# Reading a nanobody interface, swap by swap

The target is a DUF3253 domain-containing protein from Cyclobacteriaceae.

Target sequence: MENHSILETAILEMGRIKGENSFLPSEVAQWIYPQDWRYFMPELLDAMMALYKKGKIMITLNGDPIDPKGKIEGLIRITLIEQTK

Starting nanobody, numbered sequentially rather than by an antibody scheme: DVQLVESGGGLVHPGGSLRLSCAASGRTSSINFMGWFRQAPGKDREFVAAILLSLGFSYYADSVQGRFTISRDNDKNSVYLQMNSLKPEDTAVYYCAAKERYSLLRSESSWDYWGRGTQVTVSS

The two are predicted to dock like this:
Amino acid sequence: MENHSILETAILEMGRIKGENSFLPSEVAQWIYPQDWRYFMPELLDAMMALYKKGKIMITLNGDPIDPKGKIEGLIRITLIEQTK
Amino acid sequence: DVQLVESGGGLVHPGGSLRLSCAASGRTSSINFMGWFRQAPGKDREFVAAILLSLGFSYYADSVQGRFTISRDNDKNSVYLQMNSLKPEDTAVYYCAAKERYSLLRSESSWDYWGRGTQVTVSS
């Protein structure tokens, strides 16, 4: 099994549940931390970027794939590409 | 529409190598992944390998990991499957496939375009 943080694991699990459907980063945070999710958004976004760099997820901004070097601003959505074993 | 044409299949001895090619034509700007599935006699079509055309991430079925390598040539709208250390269990019709959606790769139902297939036979 690849080493994933707790937040990376949560993103992957939500992706498995969503299947072919995209989801918002905040949906994962709200799922894990319903009362404090806003405080964990920076860490969640870091975990999201780690998974993206590994090819496990795709991130779209306004429907288009993000620039891997660009700043993340606006409505982003996550889609699972590769499940962990 | 996207059309996919496979080539490179054939008969080889166990331990041998083959290189499959797939050329895409038509509305190719709409596809984001290309890949390969295979179907052995009496079995369901199964995922073999895929590549994300924009970034080059490659993905493999466990049964071929370390033996097969997928690569791309975006200028020719083509992908290649280098198959090394071939086993009789690799005998199948190999299908090139293309996918528009960013979603899970291993389900054949999520792939939009399919080639006609090329036969690979590994036999002594």
């Amino acid at each position: 099994m690849e080493n994933h943080s707790i937040l990376e694991t949560a993103i992957l699990e939500m992706g498995r549940i969503k299947g072919e459907n995209s989801f918002l980063p905040s949906e994962v945070a709200q799922w894990i931390y319903p009362q404090d999710w806003r405080y964990f958004m920076p860490e969640l976004l870091d975990a999201m970027m780690a998974l993206y760099k590994k090819g496990k997820i795709m991130i779209t901004l306004n429907g288009d794939p993000i620039d891997p070097k660009g700043k993340i601003e606006g409505l982003i959505r996550i889609t699972l590409i590769e499940q962990t074993k | 529409d996207v059309q996919l044409v496979e080539s490179g299949g054939g008969l080889v001895h166990p331990g041998g190598s083959l290189r499959l090619s797939c050329a895409a034509s038509g509305r190719t700007s709409s596809i984001n992944f290309m890949g390969w599935f295979r179907q052995a006699p009496g079995k369901d079509r199964e995922f073999v390998a895929a590549i994300l055309l924009s970034l080059g991430f490659s993905y493999y079925a466990d049964s071929v990991q370390g033996r097969f390598t997928i690569s791309r040539d975006n200028d020719k709208n083509s992908v290649y499957l280098q198959m090394n250390s071939l086993k009789p269990e690799d005998t199948a019709v190999y299908y090139c496939a293309a996918k528009e959606r960013y979603s899970l790769l291993r389900s054949e139902s999520s792939w939009d375009y399919w080639g006609r297939g090329t036969q690979v036979t590994v036999s002594s």

All structures and outcomes here are computed, so each verdict rests on a predicted score and not on an experiment.

## 1. Two swaps in CDR2

With the starting nanobody as the template, what do L55V and Y59H do?

Result: Predicted affinity falls. In the template, binder Leu55 rests against target Tyr52, while binder Tyr59 hydrogen-bonds to the target's Gly55 backbone and touches Ile81 and Glu82. Both replacements are shorter and may not reach these partners, although the mutant cannot be placed reliably enough to check.

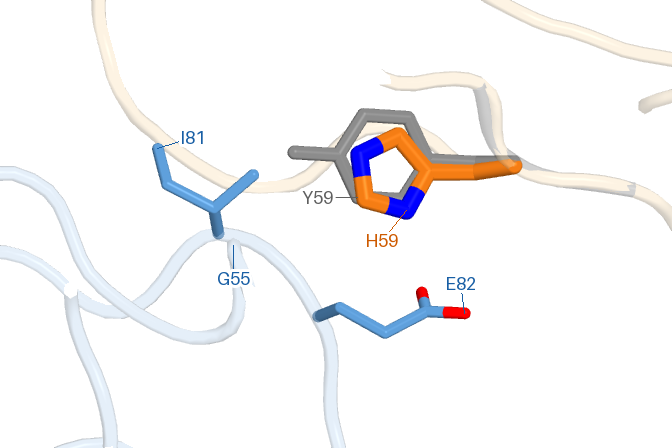
Y59H overlaid on the template's pose near target Gly55, Ile81 and Glu82, with the old side chain gray, the new one orange and target residues blue. Only one of the repeated predictions is pictured each time, with dashes for its possible hydrogen bonds; only those that persist from model to model count as bonds in the text.

## 2. Charges and rings

How does a mutant with F57R in CDR2 and R101K and S103F in CDR3 compare?

Result: The modelled interface improves, and this becomes the template. Binder Phe57 lay against target Lys53, Lys54 and Gly55; arginine instead hydrogen-bonds to the Lys53 backbone and still touches Gly55. Binder Lys101 forms a salt bridge with target Glu20, which Arg101 only grazed.

Binder Phe103 gives up serine's hydrogen bond to Glu20 but covers target Gly19, Glu20 and Leu80. Glycine, lacking a side chain, plausibly leaves room for the ring. Binder Leu104 and Leu105 also gain backbone hydrogen bonds with target Ile81. No one swap can claim the gain.

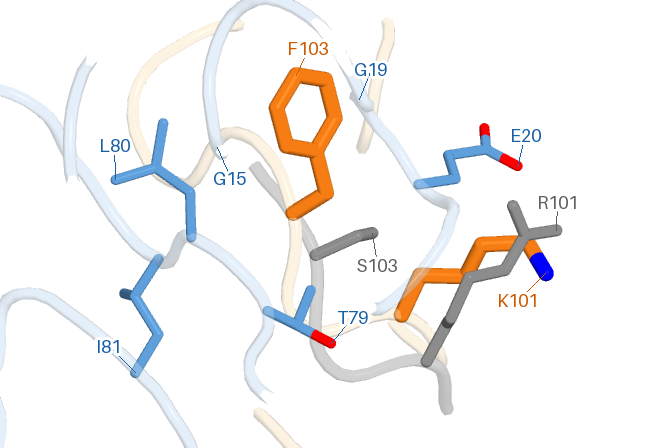
S103F and R101K beside target Gly19, Glu20 and Leu80.

## 3. Staying hydrophobic

What follows from L55I in CDR2 and F103L in CDR3?

Result: The pair is predicted to be severely damaging, and no dependable pose emerges. Binder Leu55 now touches target Pro68, and Phe103 covers target Gly19, Glu20 and Leu80. Isoleucine branches earlier and leucine lacks a flat face, so shape may matter beyond hydrophobicity.

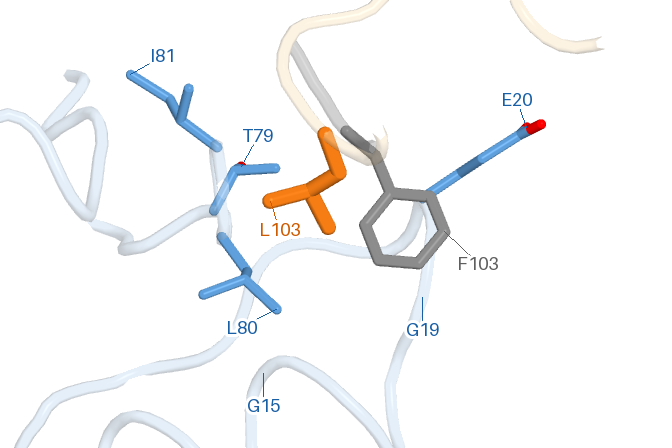
F103L overlaid on the template's pose near target Gly19, Glu20 and Leu80.

## 4. Three conservative swaps

Suppose we make S58A in CDR2 with Y102F and R106K in CDR3?

Result: Predicted affinity falls sharply. Binder Tyr102 lies on target Met58, Thr60 and Thr79, Arg106 pairs with target Glu82, and binder Ser58 has no lasting contact. The mutant keeps both ring and charge yet finds no convincing placement, which the contacts do not explain.

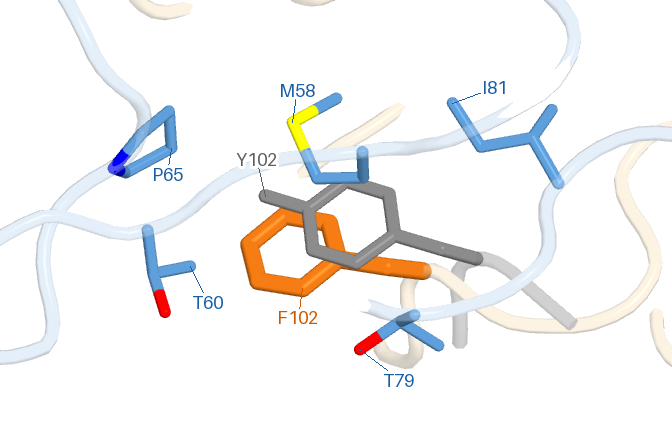
Y102F near target Met58, Thr60 and Thr79.

## 5. Two hydroxyls

And what about S58A and Y102F, with Arg106 left alone?

Result: This mutant is also far inferior by the score, with an uncertain pose, so R106K is not needed for the loss. Each swap removes a hydroxyl, one from the ring on target Met58 and one away from the contacts. We cannot yet separate them.

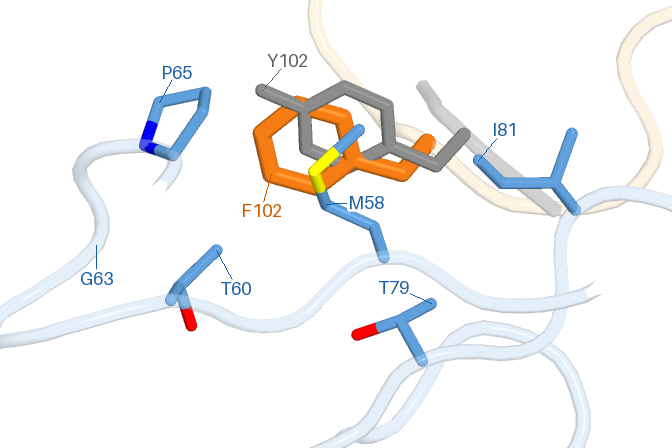
Y102F among target Met58, Thr60, Gly63 and Pro65.

## 6. Reshaping three contacts

Where does L52R in CDR2 lead when joined by F103L and L105Y in CDR3?

Result: The modelled interface deteriorates badly, leaving no trustworthy pose. Binder Leu52 touches target Met58, and Leu105 both touches and backbone-bonds to target Ile81. Charge or added bulk may suit these nonpolar partners poorly, and the Phe103 ring is gone too.

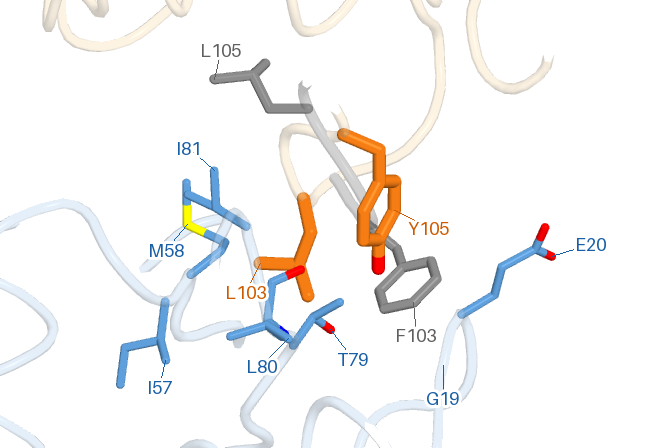
F103L and L105Y overlaid on the template's pose near target Glu20, Leu80 and Ile81.

## 7. An indole and two branched residues

What happens with R57W in CDR2 and L104I and L105T in CDR3?

Result: The combination is computed to be strongly unfavorable, and its placement is unresolved. Tryptophan may not reproduce binder Arg57's hydrogen bond to the target's Lys53 backbone. Binder Leu104 and Leu105 bond to target Ile81 through their backbones, which branching close to the main chain could disturb.

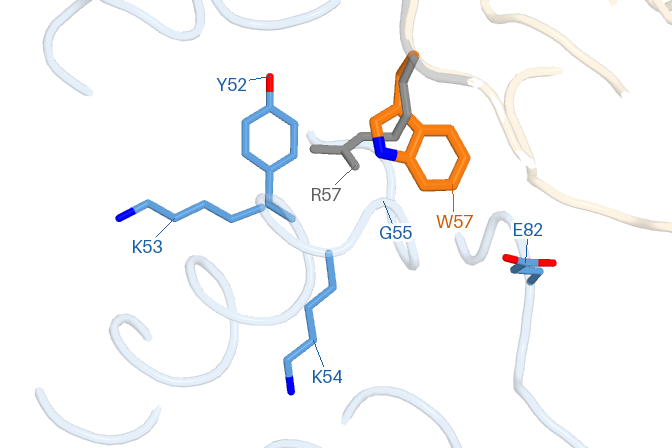
R57W overlaid on the template's pose near target Tyr52, Lys53 and Gly55.

## 8. Small polar side chains

How do S58T in CDR2 and K101S and F103S in CDR3 fare?

Result: Predicted affinity falls steeply, with no reliable pose. Binder Ser58 has no steady partner to lose, but Lys101 and Phe103 both engage target Glu20. Serines supply neither the charge nor the broad surface, a likely cost.

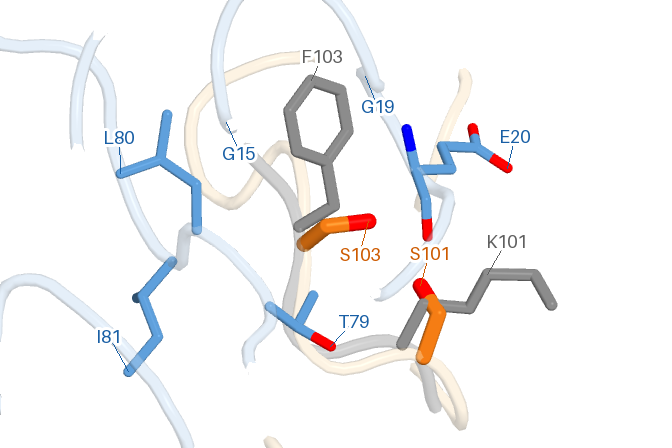
F103S and K101S near target Gly19, Glu20 and Leu80.

## 9. A lysine and a proline

What do you expect from N32K in CDR1 and E108P in CDR3?

Result: The pair is predicted to be advantageous, and both swaps enter the template. Neither position touches the target steadily, before or after. Elsewhere, binder Arg106 adds packing against target Glu82, while Leu104 loses its backbone bond to target Ile81. Proline might stiffen the loop, or the added net positive charge might help, but the contacts do not settle it.

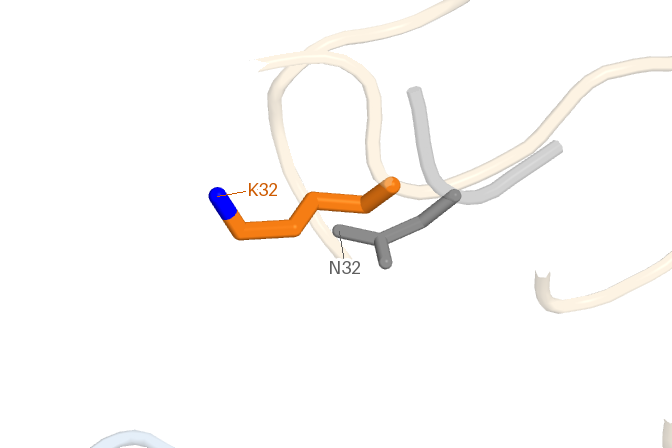
N32K, with no target residue close enough to draw.

## 10. Smaller residues in CDR3

On this template, what do F103S and W111Y bring?

Result: They are computed to be highly unfavorable, and the pose becomes uncertain. Binder Trp111 has no steady target contact, though it could support the loop. The more direct suspect is losing Phe103's cover over target Gly19, Glu20 and Leu80.

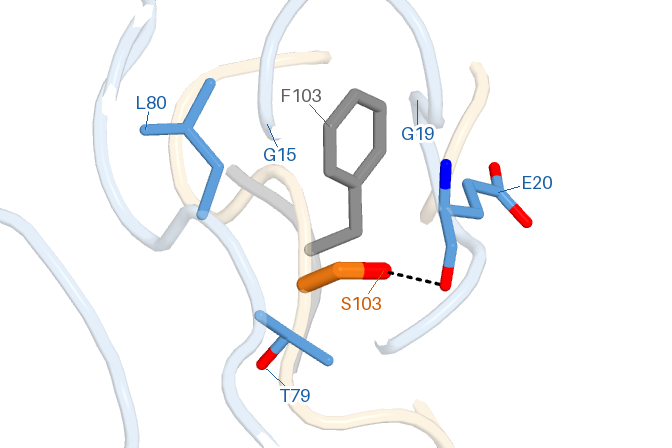
F103S beside target Gly19, Glu20 and Leu80.

## 11. Moving the phenylalanine

What if R57F in CDR2 accompanies K101S and F103S in CDR3?

Result: The mutant is greatly inferior by the score and cannot be placed with confidence. Binder Arg57 now hydrogen-bonds to the backbones of target Tyr52 and Lys53, which a phenylalanine side chain cannot do. The serines also remove the salt bridge and ring at target Glu20, so two separate anchors are probably weakened.

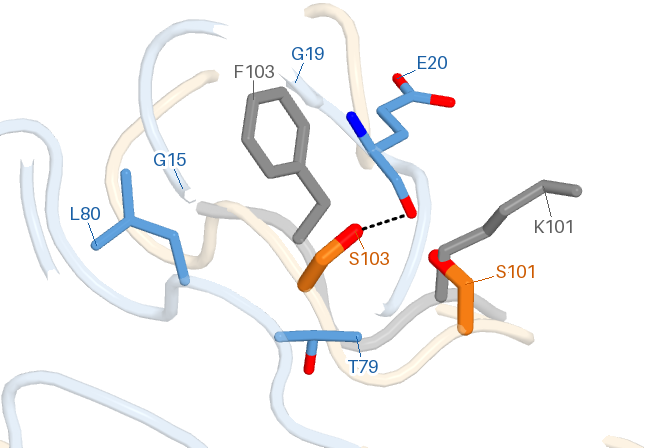
F103S and K101S near target Gly19, Glu20 and Leu80.

## 12. One ring out, one ring in

How does F33L in CDR1 combine with L55Y in CDR2?

Result: Predicted affinity falls a long way. Binder Tyr55 keeps leucine's current contacts with target Pro65 and Ile66, adds Asp67, and hydrogen-bonds to target Tyr52 and the Ile66 backbone. However, binder Leu33 loses phenylalanine's contact with target Met58, while Lys101 and Tyr102 lose packing on target Glu20 and Thr79, respectively. These losses may outweigh the new contacts.

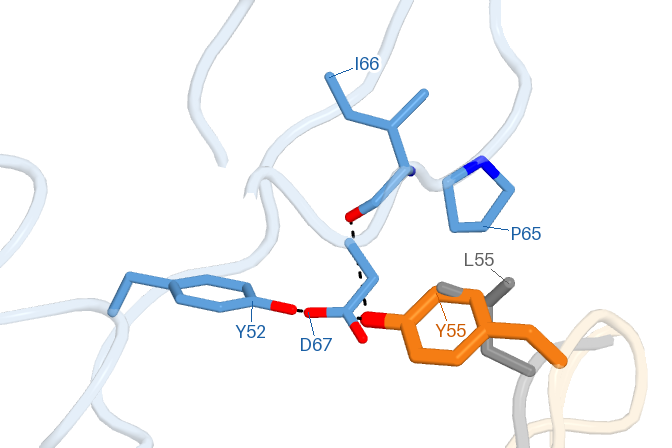
L55Y beside target Tyr52, Pro65, Ile66 and Asp67.

## 13. Tryptophan and threonine

What comes of R57W in CDR2 with Y102T in CDR3?

Result: The swaps are predicted to be very damaging, with no credible pose. Binder Tyr102 spans target Met58, Thr60, Pro65 and Thr79 and hydrogen-bonds to the Gly63 backbone. Threonine seems too small for that surface, and binder Arg57's hydrogen bonds are at stake as well.

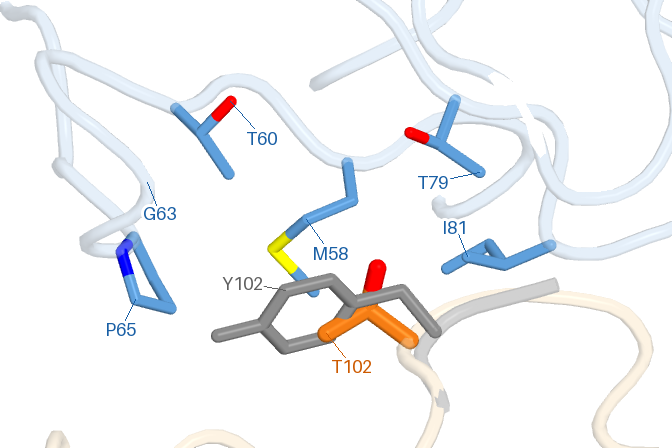
Y102T overlaid on the template's pose near target Met58, Thr60, Pro65 and Thr79.

## 14. A swap in each loop

Where do F33M, Y59L and L105F leave us?

Result: The modelled interface deteriorates greatly, and the placement is unreliable. Binder Phe33 meets target Met58, while Tyr59 and Leu105 both meet target Ile81. All three replacements are hydrophobic, so altered shape around those two residues is a reasonable guess.

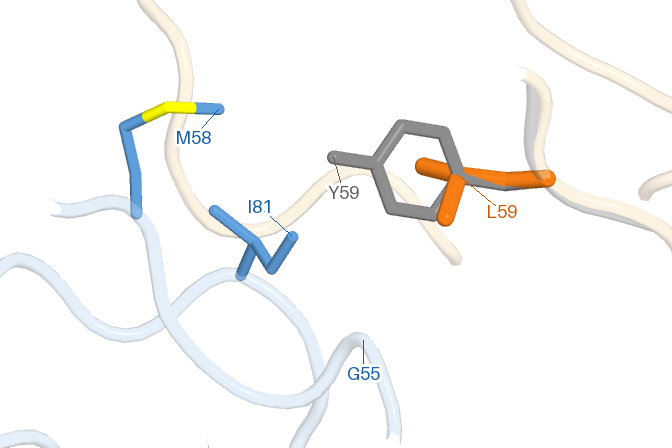
Y59L overlaid on the template's pose near target Gly55, Met58 and Ile81.

## 15. Familiar swaps regrouped

What about L55Y in CDR2 with Y102F and R106K in CDR3?

Result: Predicted affinity rises, and all three join the template. Binder Tyr55 extends leucine's contact with target Pro65 and Ile66 to Asp67 and Pro68, and aromatic rings often sit well against prolines. Phe102 loses the bond to target Gly63 but keeps all its packing. Lys106 preserves the salt bridge to target Glu82.

Each swap appeared earlier in a losing mutant. That casts suspicion on their former companions, S58A and F33L, although the template has also changed since S58A was tried.

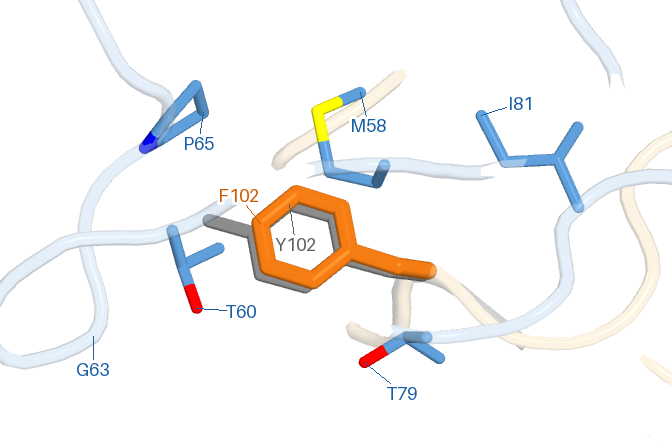
Y102F among target Met58, Thr60, Pro65 and Thr79.

## 16. Relocating charge

What do Y55R and Y59K in CDR2 do alongside K106W in CDR3?

Result: They are computed to be deeply unfavorable, yielding no dependable pose. Binder Tyr55's ring leaves the target's Pro65 to Pro68 loop, and tryptophan cannot replace Lys106's salt bridge to target Glu82. Lys59 also puts charge where tyrosine brushed target Gly55, Met58 and Ile81. Any of these could contribute.

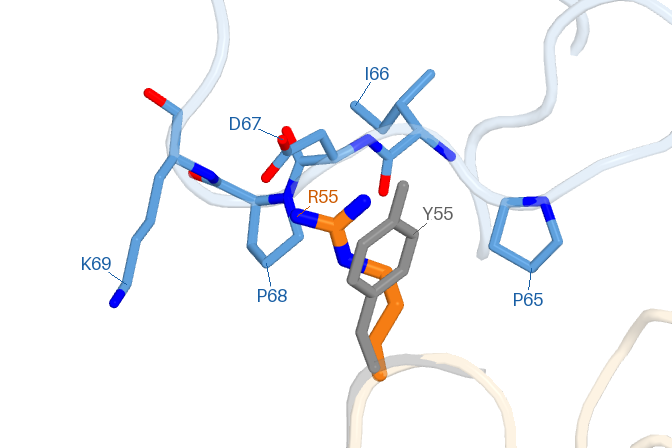
Y55R overlaid on the template's pose near target Pro65, Ile66, Asp67 and Pro68.

## 17. Isoleucine and aspartate

How does Y59I in CDR2 fare with L105D in CDR3?

Result: Predicted affinity falls heavily, and the pose is in doubt. Binder Tyr59 touches the target only lightly, whereas Leu105 lies against target Ile81. Aspartate would put a negative charge on that nonpolar surface, near target Glu82, making it the likelier cause.

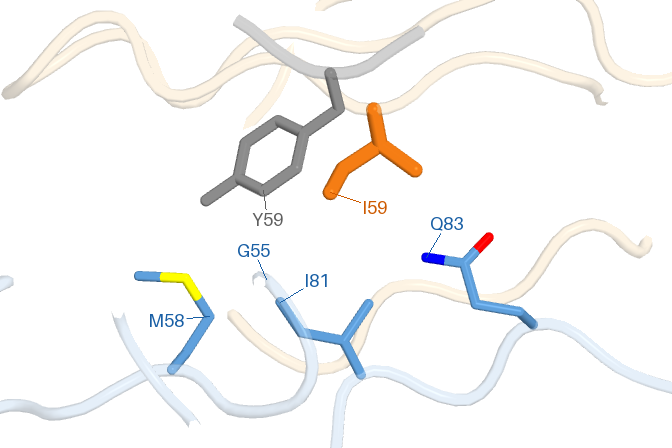
Y59I near target Gly55, Met58 and Ile81.

## 18. Three starting residues

What if R57F, F102Y and F103S restore the original side chains?

Result: The mutant is far inferior by the score. Binder Phe57 touches target Tyr52 and Pro68 but lacks arginine's backbone bonds. Tyr102 keeps target Thr60 and Pro65 while losing Met58 and Thr79. Ser103 hydrogen-bonds to target Glu20 but leaves Gly19 and Leu80. Binder Leu104 gains packing on target Leu80 and Ile81, apparently too little to compensate.

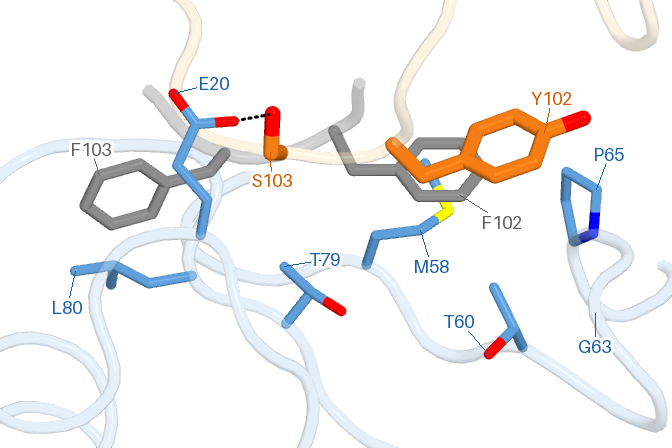
F102Y and F103S near target Glu20, Met58, Pro65 and Leu80.

## What this target wants

Mutant 15 is the best overall, with a confidently modelled interface and predicted affinity far above the start. It carries N32K, L55Y, F57R, R101K, Y102F, S103F, R106K and E108P.

Its sequence: DVQLVESGGGLVHPGGSLRLSCAASGRTSSIKFMGWFRQAPGKDREFVAAILLSYGRSYYADSVQGRFTISRDNDKNSVYLQMNSLKPEDTAVYYCAAKEKFFLLKSPSSWDYWGRGTQVTVSS

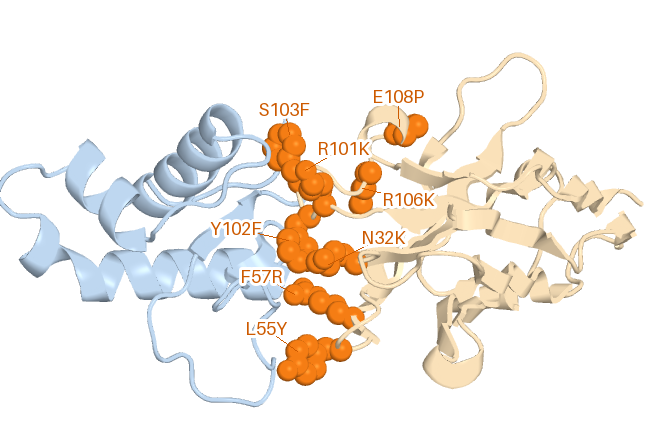
The final complex, with the target pale blue, the binder pale orange and side chains that differ from the start as orange spheres.

The predictions favor a CDR3 with aromatic and aliphatic residues between two positive charges. Binder Lys101 and Lys106 pair with target Glu20 and Glu82. Phe102 covers target Met58, Thr60, Pro65 and Thr79, and Phe103 covers Gly19, Glu20 and Leu80. Leucines at 104 and 105 make backbone bonds with the target's Leu80 and Ile81 stretch.

In CDR2, they favor Leu52 against target Met58 and Pro65, a tyrosine at 55 along the Pro65 to Pro68 loop, and an arginine at 57 donating hydrogen bonds to the target's Tyr52 and Lys53 backbones.

They disfavor mutants that remove the rings at binder positions 33, 102 or 103, drop the positive charges, or replace Ser58, Tyr59 or Leu105. Because every swap came with others, these preferences describe combinations more securely than single residues.